A loop methionine, flanked by a glycine and a threonine, marks the site on this YunC family protein from Desulfonatronospira sp. where a nanobody is modelled to sit. All structures and binding outcomes here are computed, not measured.

Target: MEECGQVIIDGKTYRYVDFPTPRTKLLVIRGGKGILGCGYFNMSVAEKIDEALAIVRGVQSVEDMLEAEVRKVSPAARELGVTPGMTGRQAMQLMA

Starting nanobody: QVQLQESGGGLVQPGGSLRLSCAASGSTSSIRNMGWYRQVPGKERELVATINSDDETGFADSARGRFTISRGNAKNTVYLQMNNLKPEDTAVYYCWSLGRGRLSSATWGQGTQVTVSS

Here is the predicted structure of the unmutated complex.
């Protein structure tokens, strides 16, 4: 039942969603300035609404997301210093 | 597999500058991202700056505008130029690197002390 929760990243608490789909999971961690999303997230939408979005792939848990490599970064997230190739943990610290 | 060696730390007065270096050795062809963290005793490490294989850079708010990060000619060395240093920048600075894999794995250096005081 608990498909929403909290994770502590370097001493700060963030909310997340871990919602199972028939094939995989919908995962997102909410920061103060932006979000770390799984592969289901649409970068074009983030661009249109000026959302700071970083996307990781191949993840099955919030812990996976923090260790995974960021693959795509929206313009708003780039302004916060988020770049492809960093970990999800690093992206969350920049979007705190 | 990858070893990181930091250098360039020391004592500097407020407003001064330091340049930290991080040299990577070993299986360096696997490195995808590098950068710097810092740690004040009794606190968790905090991200300072990152640089990816395309030389795109990222900075924490505390560093933005004062610090720059660059890559050396050999691509296995990363520099952190720290300008207008403040007492709150006093910390142990750690180089880190991120390699390839199913999930990313990080390697850390031993740390170099930066002390900003009069």
């Amino acid at each position: 039942m608990e498909e929403c929760g909290q994770v502590i990243i370097d001493g700060k608490t963030y909310r997340y969603v871990d919602f199972p789909t028939p094939r995989t999971k919908l995962l997102v961690i909410r920061g103060g300035k932006g979000i770390l999303g799984c592969g289901y997230f649409n970068m074009s939408v983030a661009e249109k609404i000026d959302e700071a979005l970083a996307i990781v792939r191949g993840v099955q848990s919030v812990e996976d997301m923090l260790e995974a490599e960021v693959r795509k970064v929206s313009p708003a997230a780039r302004e916060l210093g988020v770049t492809p190739g960093m970990t999800g943990r690093q992206a969350m610290q920049l979007m705190a | 597999q990858v070893q990181l060696q930091e250098s360039g730390g020391g004592l500097v007065q407020p407003g001064g500058s330091l340049r930290l270096s991080c040299a990577a050795s070993g299986s360096t062809s696997s490195i995808r991202n590098m950068g710097w963290y810092r740690q004040v005793p009794g606190k968790e490490r905090e991200l300072v700056a990152t640089i990816n294989s395309d030389d795109e850079t990222g900075f924490a708010d505390s560093a933005r505008g004062r610090f720059t990060i660059s890559r050396g000619n050999a691509k296995n060395t990363v520099y952190l130029q720290m300008n207008n240093l403040k007492p709150e920048d006093t910390a142990v600075y750690y180089c880190w690197s991120l390699g390839r894999g199913r999930l990313s794995s990080a390697t850390w250096g031993q740390g170099t002390q930066v002390t900003v005081s009069s």

Numbering runs sequentially along each chain, not by an antibody scheme. The methionine is target M86. Every swap is in the binder, and each variant is built on and compared with the reference, the best design so far.

Judged against the starting design, N33H in CDR1 with L98E in CDR3 confers greatly diminished predicted binding. N33 hydrogen-bonds to the backbone of target G85, and L98 packs against target M86 and T87. The variant has no reliable pose. A charge beside the methionine may be costly, but the swaps cannot be separated.

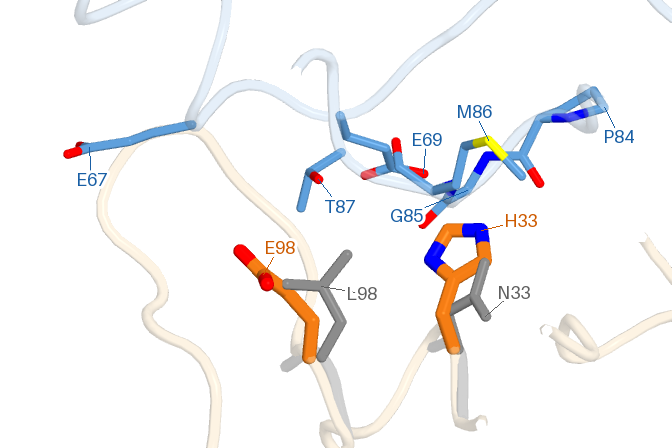
N33H and L98E overlaid on the earlier pose near target G85, M86 and T87, with old side chains gray, new ones orange and target residues blue. Here and below, any dashes link polar atoms that lie close in one sampled model; only those that persist from model to model count as bonds in the text.

Given E56Q in CDR2 and W96F in CDR3, the variant is expected to surpass the reference, and it takes over that role. Q56 gives up a salt bridge to target R78 but still rests on target T83, while the smaller F96 keeps the packing on target Q90. The salt bridge appears dispensable, though neither swap can be credited alone.

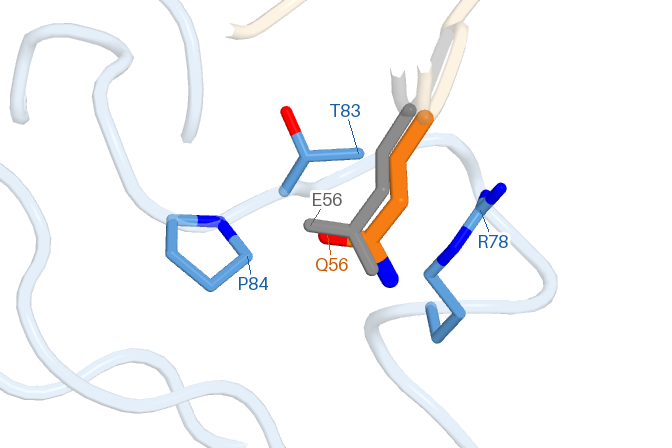
E56Q beside target R78, T83 and P84.

S105Y in CDR3 is predicted to be favorable for binding and is carried forward. Neither side chain touches the target steadily, so the contacts leave the gain unexplained.

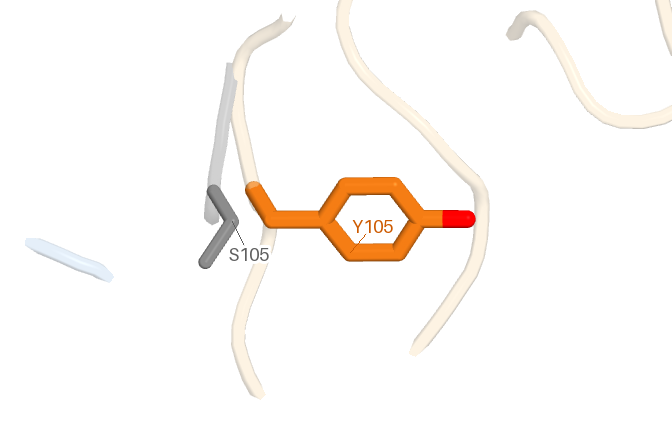
S105Y, with no target residue near enough to draw.

With S104K in place in CDR3, the target is modelled to be engaged worse than by the reference. S104 makes a backbone-to-backbone hydrogen bond with target E67, which the lysine only grazes despite its complementary charge. Binder R102 gains packing on E67, but L98 loses target M86. Backbone fit seems to matter more here than charge.

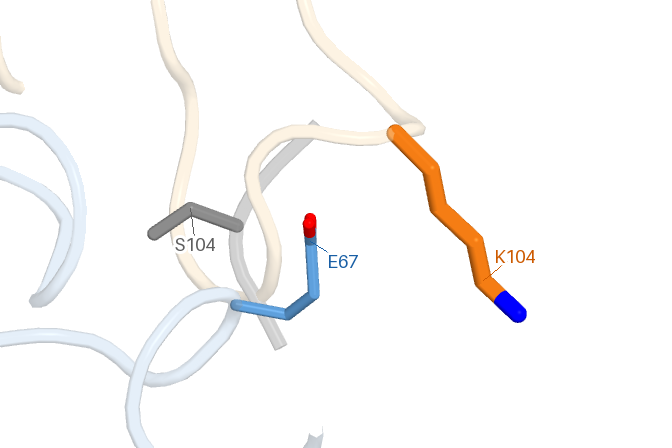
S104K near target E67, with the old binder overlaid on the new pose.

D55G with F59L, both in CDR2, renders the binder more potent in the prediction, and both are kept. Position 55 has no steady contact either way. L59, like the phenylalanine, brushes target L80 and L94, and now target G81 too. Binder S104 gains another hydrogen bond to the backbone of target E67, so the benefit may be indirect.

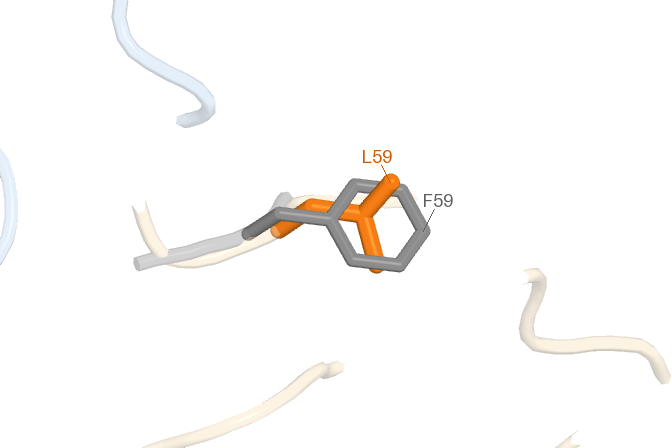
F59L, with no target residue near enough to draw.

Judged against the reference, L98R confers greatly diminished predicted binding. The arginine keeps target T87 but lets go of M86. Binder N33 and T50 pick up that methionine, yet R32 and N33 both lose their hydrogen bonds to the backbone of target G85. A long, charged side chain probably unsettles the fit around this loop.

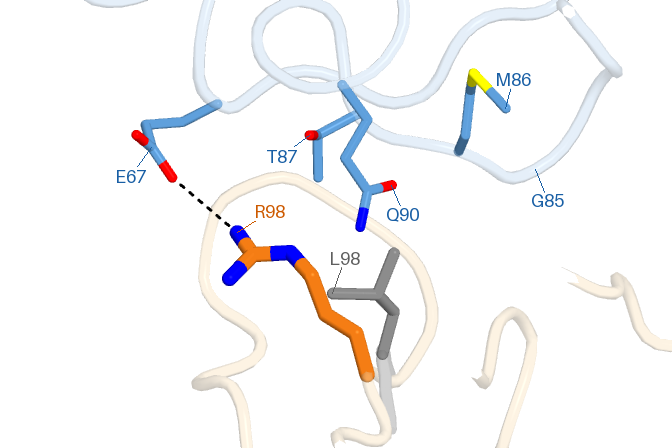
L98R among target G85, M86, T87 and Q90.

Given F96W and G101S, both in CDR3, the variant is expected to fall short of the reference. Tryptophan still packs on target Q90, and position 101 has no steady contact before or after. However, binder L98 loses target M86, and binder L103 loses target E67 and A68. Either swap could be shifting CDR3.

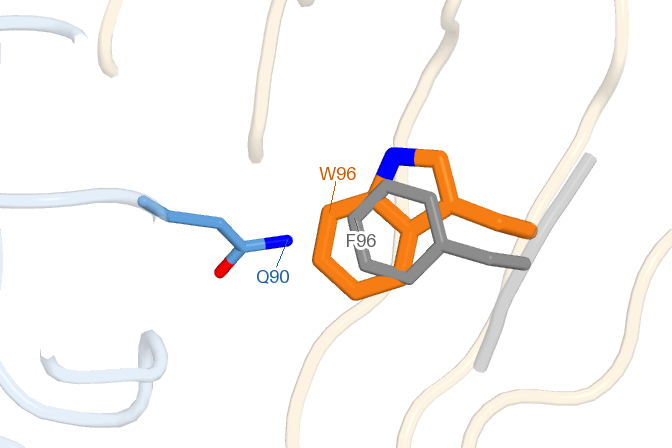
F96W beside target Q90.

F96H is predicted to be unfavorable for binding. Histidine only skims target Q90, where phenylalanine packs, and binder N33 loses its bond to the backbone of target G85. The smaller, more polar ring seems to cover Q90 less well.

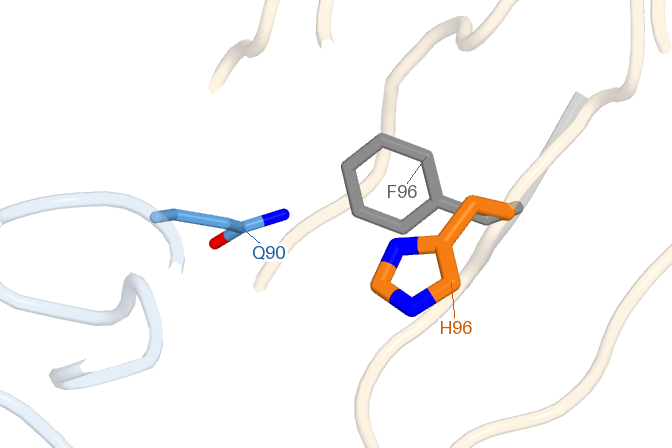
F96H beside target Q90.

With L98Y in place, the target is modelled to be engaged worse than by the reference. Tyrosine lies against target T87 and Q90 instead of M86 and T87. Binder R32 and N33 lose their hydrogen bonds to target G85, and framework Y37 loses its bond to target Q90. The ring is likely too bulky for the leucine's space.

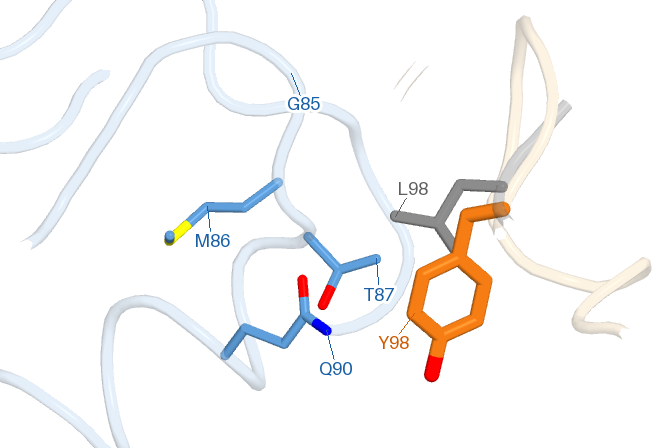
L98Y among target G85, M86, T87 and Q90.

F96W with S104K renders the binder less potent in the prediction. W96 reaches target T87 as well as Q90, but K104 has no steady contact, and the backbone bond to target E67 passes to binder L103. Binder L98 again loses target M86. Since S104K already fares poorly alone, this says little about the tryptophan.

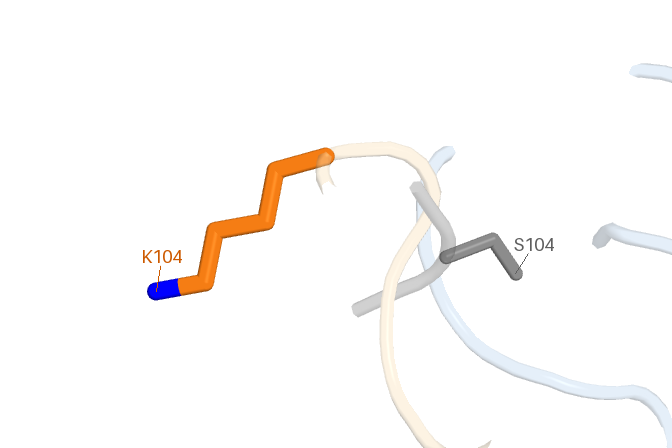
S104K with the old binder overlaid on the new pose and no target residue near enough to draw.

Judged against the reference, Q56E with Y105P confers about the same predicted binding, and neither is adopted. E56 trades packing on target T83 for the salt bridge to target R78, while position 105 still has no steady contact. Binder T57, N33 and S104 lose hydrogen bonds as T50 and R64 gain contacts, so gains and losses may cancel.

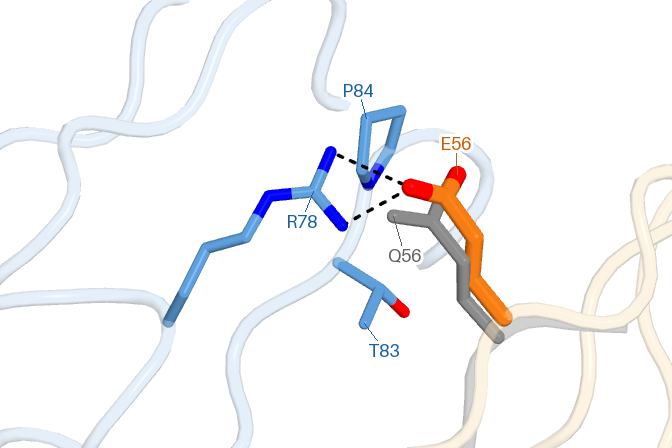
Q56E beside target R78, T83 and P84.

Given T50S in CDR2 and A106P in CDR3, the variant is expected to surpass the reference by a wide margin, and both are carried forward. T50 grazes target T83, M86 and Q90, whereas serine grazes only M86. Position 106 makes no steady contact either way. Framework L47 gains a backbone hydrogen bond with target Q93, and binder Y105 now packs on target E67, though S104 loses its extra bond there. Serine may ease crowding and proline may stiffen CDR3, but their shares are unknown.

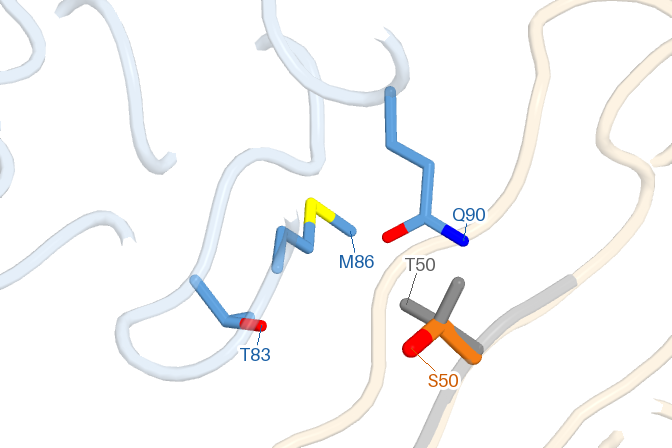
T50S near target T83, M86 and Q90.

L103D in CDR3 is predicted to be unfavorable for binding. Leucine packs on target D64, E67 and A68, while aspartate holds none of them, plausibly repelled by the two acids. Its neighbours suffer too: binder R102 loses its bonds to target D64 and G58, and S104 its backbone pairing with target E67.

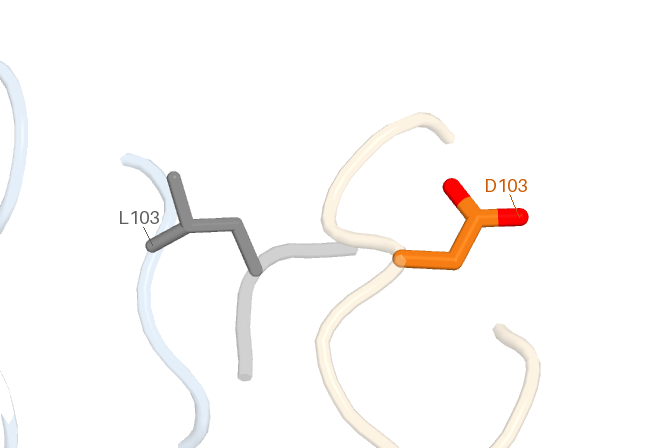
L103D with the old binder overlaid on the new pose and no target residue near enough to draw.

With G58Y in place in the binder's CDR2, the target is modelled to be engaged far worse than by the reference. The glycine lightly touches target G81, T83 and M86, and the variant cannot be placed with confidence. So close an approach probably leaves no room for a ring.

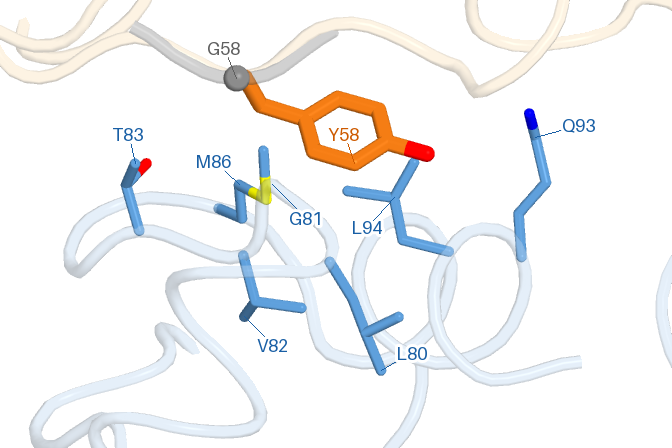
G58Y overlaid on the earlier pose near target G81, T83 and M86.

N52Q in CDR2 with L98H renders the binder much less potent in the prediction. N52 hydrogen-bonds to the backbone of target P84, and L98 covers target M86 and T87. No dependable pose emerges. The longer amide may overshoot its partner, or the polar ring may suit the methionine poorly.

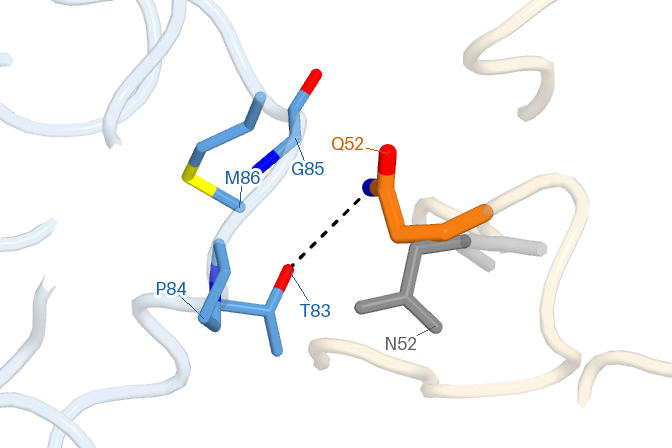
N52Q near target T83, P84, G85 and M86.

Judged against the reference, R32Y in CDR1 with L98I confers greatly diminished predicted binding. Y32 packs on target E69, P84 and G85, but lacks the arginine's salt bridge to E69 and hydrogen bond to G85. I98 makes only glancing contacts and misses target M86. Binder R100 takes up a salt bridge with E69, while R102 loses its own with target D64. Even a leucine isomer may fit badly, though R32Y could account for the drop.

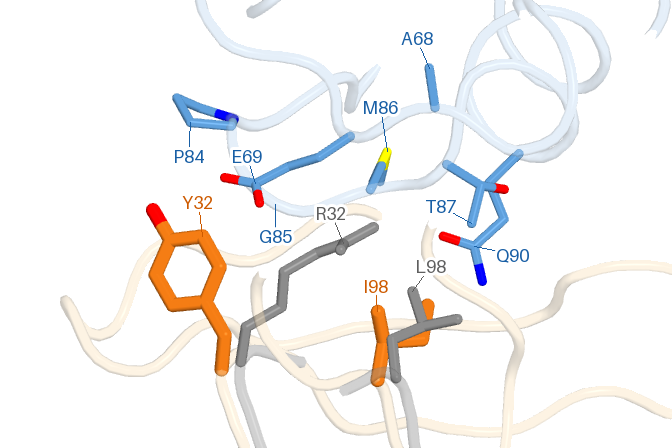
R32Y and L98I near target E69, G85, M86 and T87.

Given N33V and, in CDR3, R102V, the variant is expected to fall short of the reference. V33 packs on target G85, as the asparagine does. V102 merely brushes target A68, forfeiting the salt bridge to target D64 and the hydrogen bond to the backbone of target G58. Those losses are the likelier cause, although binder Q56 also slips off target T83.

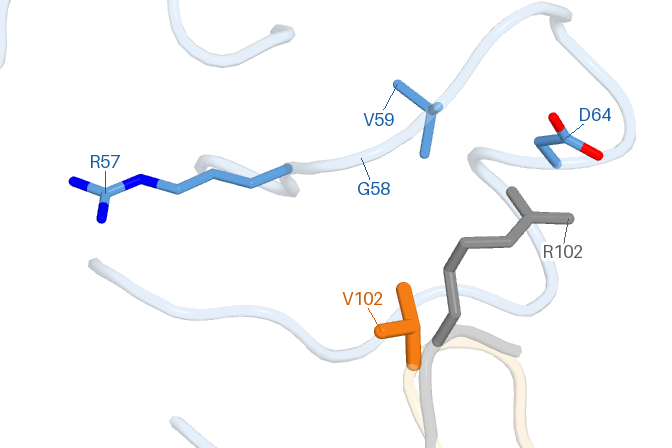
R102V near target G58, V59 and D64.

S50F with L59M is predicted to be strongly unfavorable for binding. S50 sits just against target M86, and L59 skims target L80, G81 and L94. The variant yields no trustworthy pose. A ring replacing the small serine could crowd M86, but an effect of L59M cannot be excluded.

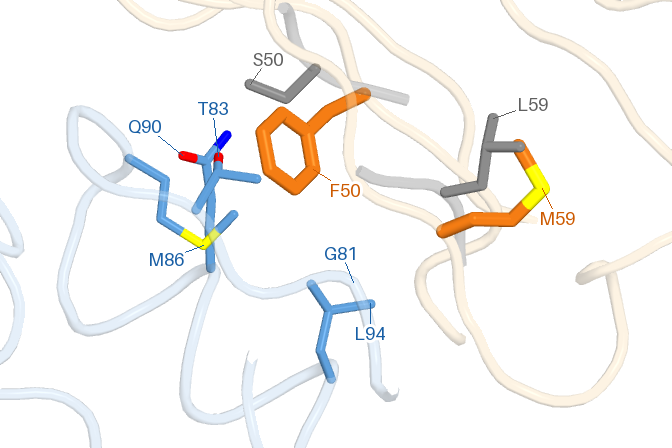
S50F and L59M near target G81, T83, M86, Q90 and L94.

The best design overall carries T50S, D55G, E56Q, F59L, W96F, S105Y and A106P. It has a confidently modelled interface and is predicted to bind far better than the starting nanobody.

Final nanobody: QVQLQESGGGLVQPGGSLRLSCAASGSTSSIRNMGWYRQVPGKERELVASINSDGQTGLADSARGRFTISRGNAKNTVYLQMNNLKPEDTAVYYCFSLGRGRLSYPTWGQGTQVTVSS

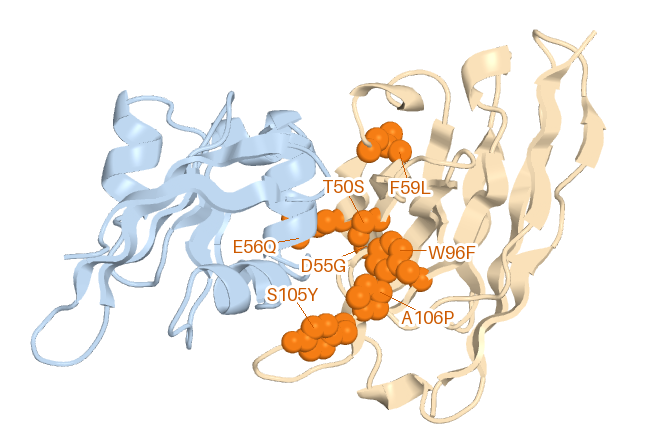
The final complex, with the target pale blue, the binder pale orange and side chains that differ from the start as orange spheres.

The predictions favor a close fit around the target loop from T83 to T87. On the binder, that means leucine at 98 against M86 and T87, glycine at 58, a small residue at 50, and asparagines at 33 and 52 beside the loop's backbone. Phenylalanine at 96 suits target Q90, while position 56 appears not to need a charge.

On the acidic flank, they favor binder R32 for target E69, R102 for target D64, a nonpolar L103, and S104 pairing its backbone with target E67. Binder Y105 and P106 belong with this arrangement, though why they might help is less clear. Framework Y37, L47, D61 and R64 add contacts with target Q90, L94, K33 and L80, but remain untested.

The swaps to avoid, on these predictions, are a charge or ring at binder position 98, bulk at 58 and probably 50, histidine at 96, an acid at 103 and lysine at 104.